# A helical minibinder for an archaeal dephospho-CoA kinase

A proline, the second of an adjacent pair, stands out in a loop of this archaeal GTP-dependent dephospho-CoA kinase. That loop and a neighboring helix form much of the site for a 76-residue, two-helix minibinder. All structures and binding outcomes here are computed, and however reasonable they look, none has been measured.

Target sequence: MFEKDLVLPSRLRREFKEPLGIELYDSDLESFSEETPLITVGDVVSLTFRRRGMRPDLSIYDGSTERREMTEFAQLVQDEPKDEAVNPAGTITAELADAVRRSIEGTGSGLLLVHGEEDLALLPCIILSPPGTRIVYGWPGKCMMLVTTDESIQMKATEMVARMEEIE

Starting binder: SEEEEEMERLISKYRASLARAQRLRRELRRLRRQAGAEGRDPEVERFYREEIRLHWREAREFLREFDRFLRRRRRR

The proline is the target's Pro131, and the neighboring helix carries Glu151, Gln154, Met155, Thr158 and Ala162. All mutations are in the binder, and each mutant is built from and compared with the best design so far.

## The binder's two helices across the site

I11L/Q22W is predicted to bind much more weakly than the start. In binder helix 1, Ile11 originally rests against the target's Met155 and Gln22 against its Pro131. The mutant cannot be placed reliably, so its contacts are unknown. Leucine branches differently and tryptophan adds considerable bulk, but this pair cannot tell us which matters.

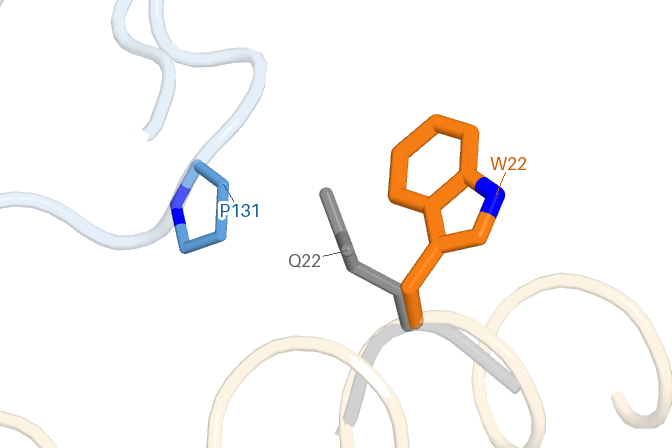
Q22W beside target Pro131, with the mutant laid onto the earlier pose (old side chain gray, new one orange, target residues blue). The close-ups each come from a single predicted structure, whose polar contacts are dashed; the text follows the consensus of the predictions, so the two can differ.

For R57E/L63F, predicted binding is also far weaker, with no trustworthy pose. Both positions are in binder helix 2. Arg57 forms a salt bridge with the target's Glu105, which a glutamate would be expected to repel. Leu63 only grazes the target's Met1, Ile127, Gln154, Met155 and Thr158, yet a ring may not fit among them. Either mutation could be responsible.

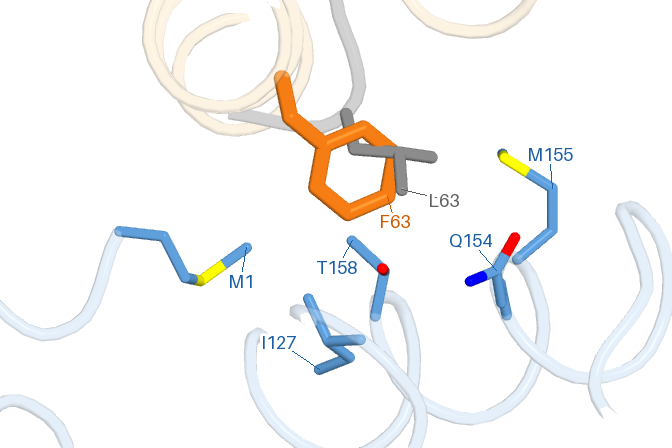
L63F among target Met1, Ile127, Gln154, Met155 and Thr158.

L70V is predicted to bind much more weakly. Further along helix 2, Leu70 lies against the target's Glu159 and Ala162, while the valine mutant has no dependable placement. Valine is shorter and less comfortable in a helix, so lost reach and poorer helix stability are both plausible causes.

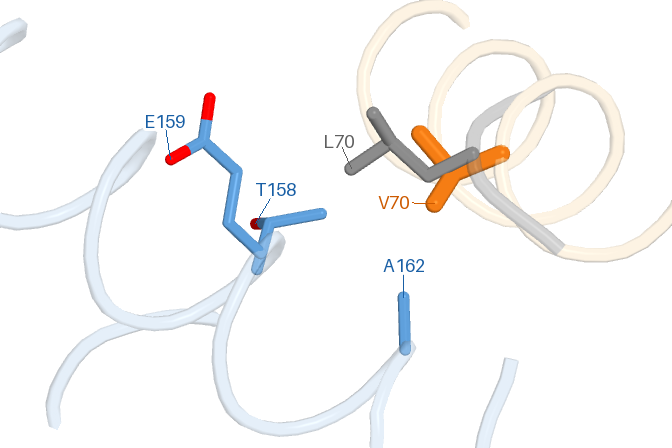
L70V near target Thr158, Glu159 and Ala162.

W56Q/R64H brings another large drop in predicted binding and leaves the pose uncertain. In helix 2, Trp56 covers the target's Leu128 through Pro131 plus Gln154, and hydrogen bonds to the Leu128 backbone. Arg64 touches target Met1 and pairs with Glu3. Glutamine lacks the broad ring and histidine is mostly uncharged, so either could cost contacts.

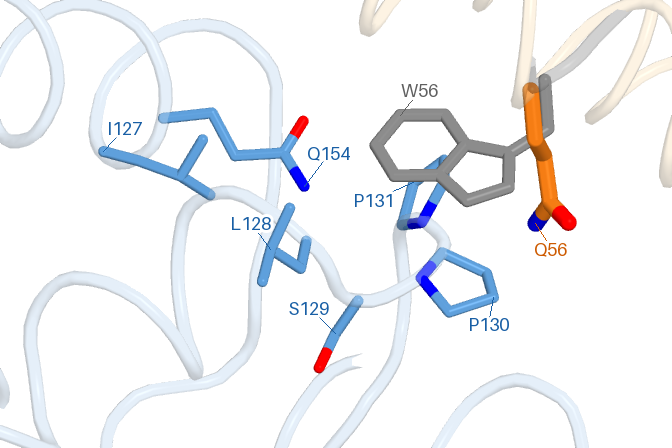
W56Q laid onto the earlier pose, beside target Ile127 through Pro131 and Gln154.

With L63M, the binder is predicted to bind far more weakly, and no convincing complex emerges. Methionine stays hydrophobic but is longer and more flexible. Leucine's light contacts with the target do not explain so large an effect.

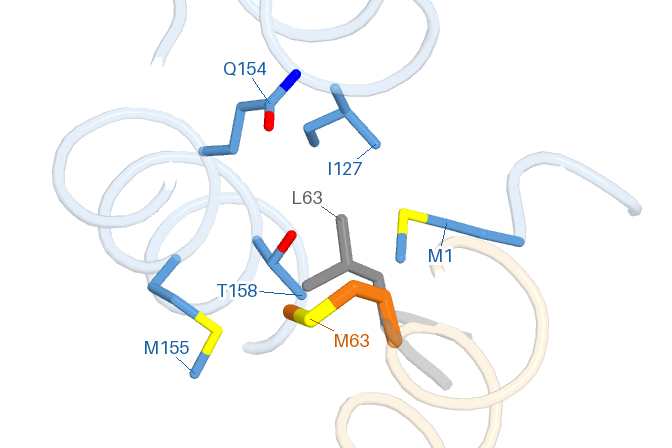
L63M with target Met1, Ile127, Gln154, Met155 and Thr158.

## Around the target's Gln154 and Met155

Y14M/A37P is predicted to bind more weakly. Tyr14 in binder helix 1 contacts the target's Glu151 and Met155 and hydrogen bonds to Gln154, whereas methionine keeps only the Met155 contact. Binder position 37, in a loop, makes no lasting target contact with either residue. Elsewhere, binder Ala21 meets target Pro131, Arg25 meets the target's own Pro37, and Arg60 approaches the like-charged target Arg101. Losing tyrosine's ring and hydroxyl is the likelier cause, though the new proline could also alter the loop.

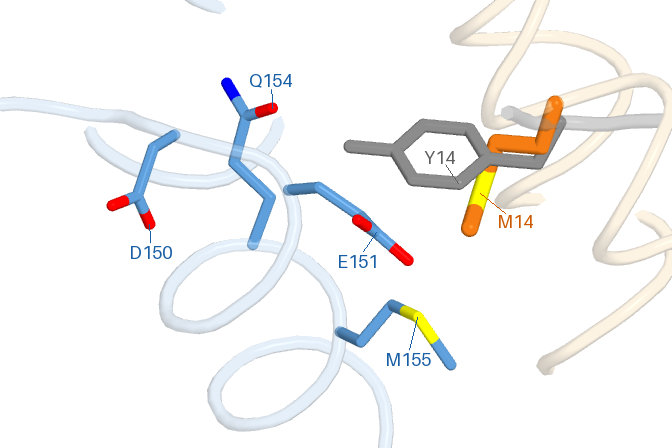
Y14M beside target Asp150, Glu151, Gln154 and Met155.

Predicted binding falls steeply with L63I, which also lacks a reliable pose. Isoleucine matches leucine in size but branches closer to the backbone, suggesting that shape matters here.

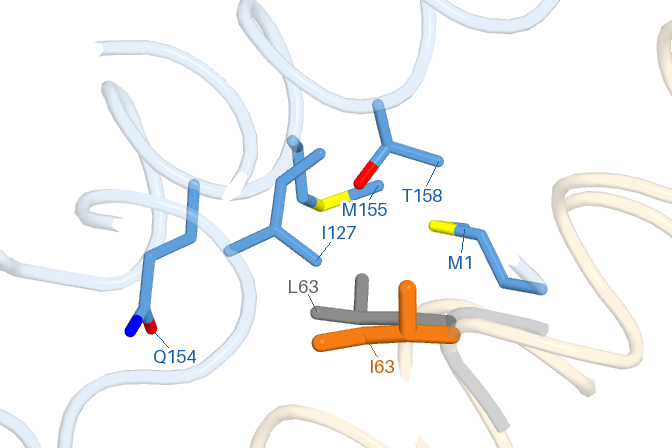
L63I near target Met1, Ile127, Gln154, Met155 and Thr158.

L63Q is likewise predicted to bind much more weakly, with its placement unresolved. It puts a polar amide among largely nonpolar target neighbors. Since hydrophobic replacements fare badly too, polarity cannot be the whole story. Leucine may fit this space particularly well, or help hold the binder's helices together.

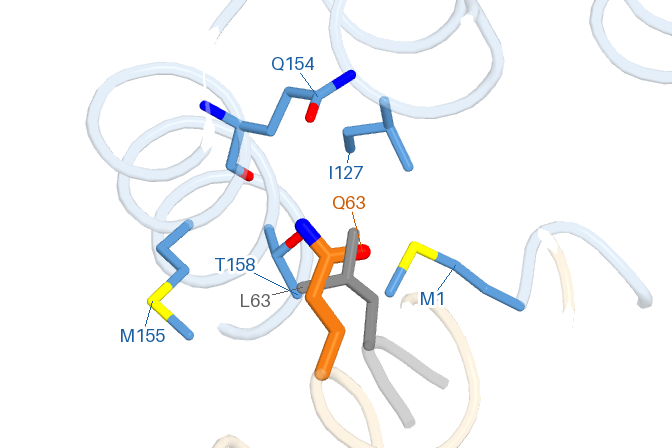
L63Q amid target Met1, Ile127, Gln154, Met155 and Thr158.

## The proline loop and the sides of the site

R25Q is predicted to bind more tightly. Arg25 in helix 1 only brushes the target's Pro131, while glutamine hydrogen bonds to that residue's backbone. Proline has no backbone NH, but its carbonyl can accept a bond, and the shorter side chain seems well placed to donate one. This becomes the best design so far, and subsequent mutants carry Gln25.

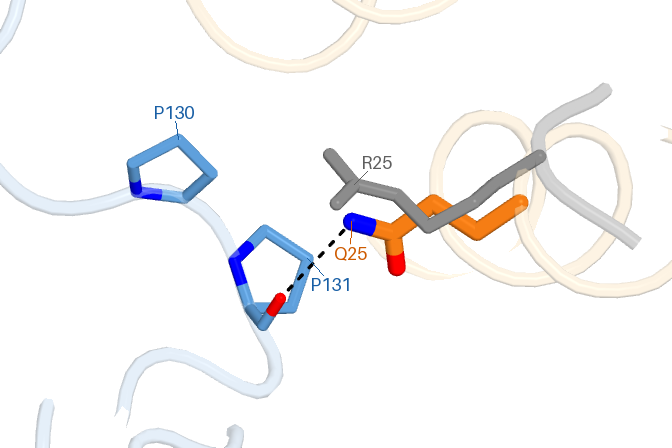
R25Q beside target Pro130 and Pro131.

Q22W, now on its own, is predicted to bind far more weakly. Gln22 sits against target Pro131, but tryptophan contacts the target's Pro37 and Asp57 in a shifted pose. Binder Leu18 gains a contact with target Pro130 and Trp56 with Glu105, while Tyr14 loses Glu151, Gln154 and Met155. The large ring apparently does not suit the original arrangement, and it may also account for the I11L/Q22W result.

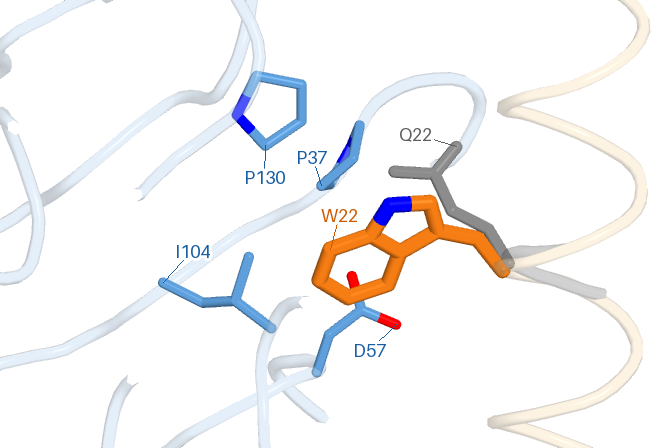
Q22W with the old binder laid onto the new pose, near target Pro37, Asp57, Ile104 and Pro130.

For L18A/R74Y, the prediction is weaker binding. Leu18 in helix 1 spans the target's Pro131 and Glu151, whereas alanine just skims Pro131. Near the end of helix 2, Arg74 hydrogen bonds to the target's Ala162 backbone and pairs with Glu165, despite lying near the positive Arg11. Tyrosine trades these interactions for packing against Ala162 and Arg163. Both mutations give something up, and their effects cannot be separated.

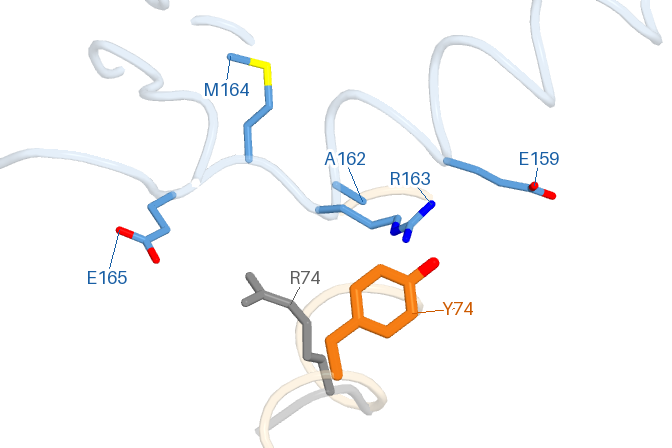
R74Y beside target Glu159 and Ala162 through Glu165.

W56H is predicted to bind much more weakly and cannot be positioned with any certainty. Histidine can still donate a hydrogen bond, but its smaller, more polar ring probably cannot cover the target's Leu128 through Pro131. This single mutation supports a need for tryptophan's broad surface, in line with W56Q/R64H.

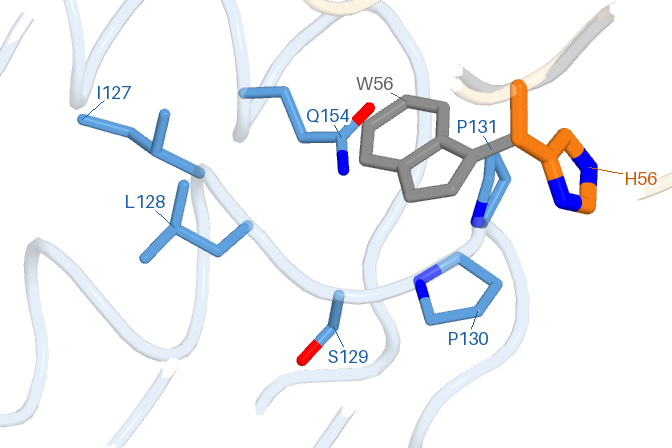
W56H against target Ile127 through Pro131 and Gln154.

## The target's Glu151 and nearby surfaces

R15K/R60H leaves predicted binding about the same. In helix 1, Lys15 preserves arginine's packing and salt bridge with target Glu151. In helix 2, His60 gives up the salt bridge to target Glu105 but escapes the nearby Arg101. Its backbone hydrogen bond moves from target Leu128 to Ile127, and it touches both. Binder Trp56 also loses its bond to Leu128. Gains and losses may cancel, and neither mutation is kept.

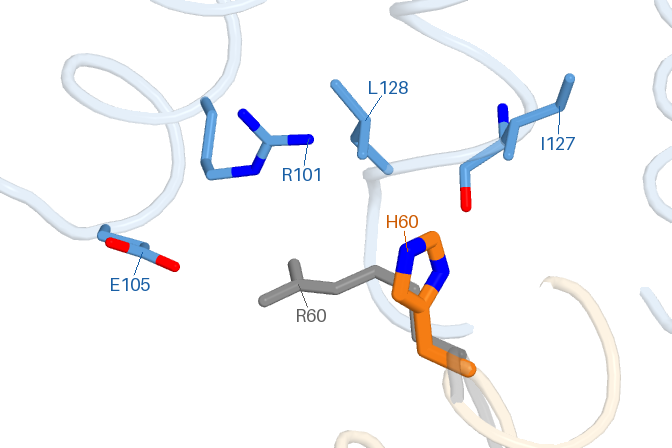
R60H among target Arg101, Glu105, Ile127 and Leu128.

I11Q is predicted to bind more weakly. Glutamine still touches the target's Met155, as isoleucine does, so the contacts alone do not explain the drop. A polar amide is probably a poorer partner for methionine's greasy side chain.

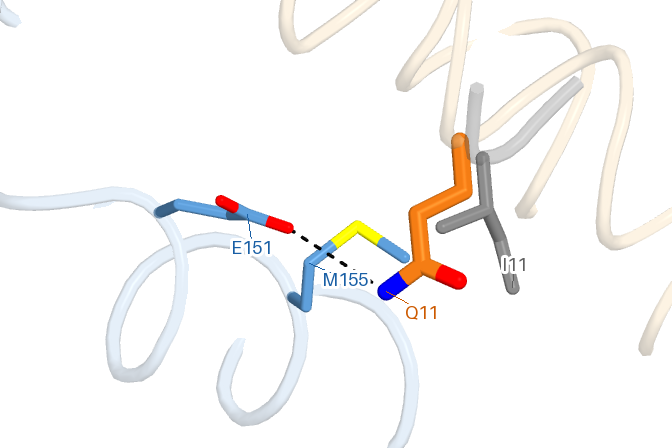
I11Q near target Glu151 and Met155.

With A19R/D67L, the binder is predicted to bind more tightly. Ala19 in helix 1 has no stable target contact, while arginine reaches Glu151 for a salt bridge. In helix 2, Asp67 touches target Met1 and Ala162, and leucine extends that coverage to Thr158 and Val161. Binder Leu63 also settles against target Thr158 and Arg71 pairs with Glu166, although Phe66 loses Glu159 and Arg71 loses its bond to the Met164 backbone. Complementing a charge and removing a carboxylate from a nonpolar patch could both help, but neither is isolated. Both mutations are kept.

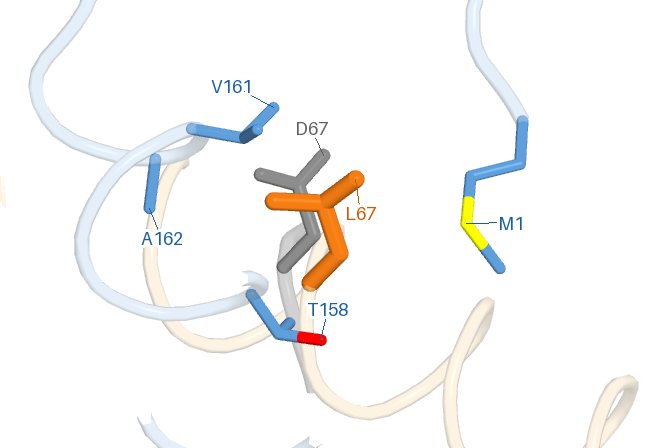
D67L against target Met1, Thr158, Val161 and Ala162.

## What this target wants from a binder

The best design overall is A19R/R25Q/D67L, predicted to bind much more tightly than the start, with a confidently modelled interface.

Final binder: SEEEEEMERLISKYRASLRRAQRLQRELRRLRRQAGAEGRDPEVERFYREEIRLHWREAREFLREFLRFLRRRRRR

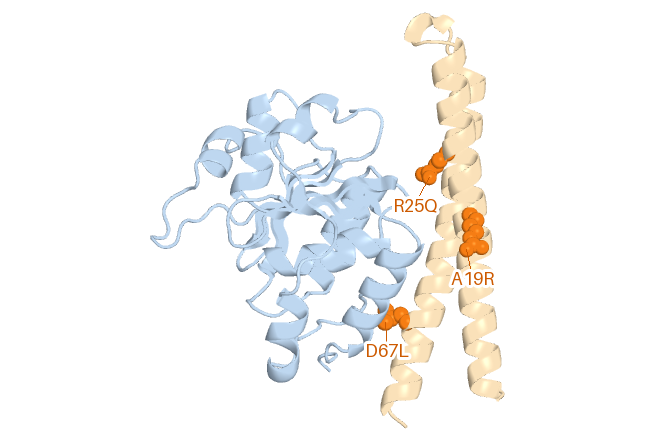
The final complex, with the target pale blue, the binder pale orange and side chains that differ from the start as orange spheres.

The predictions favor well-fitted hydrophobic side chains along the target helix: binder Ile11 against Met155, Leu63 against Thr158 and Leu70 against Ala162. Leu67 and Tyr14, with its hydrogen bond to target Gln154, also appear suitable, though the evidence comes from paired mutations. At the proline loop, they favor tryptophan at binder position 56, glutamine at 22 and a backbone hydrogen bond from Gln25, with Leu18 supplying further packing.

Around that core, the modelled interface sets positive binder residues against target glutamates, notably Arg15 and Arg19 at Glu151 and Arg64 at Glu3. Lys15 and His60 seem tolerated together. The predictions argue against tryptophan at 22, a smaller side chain at 56, glutamine at 11, valine at 70 and every tested replacement for Leu63, even the conservative ones.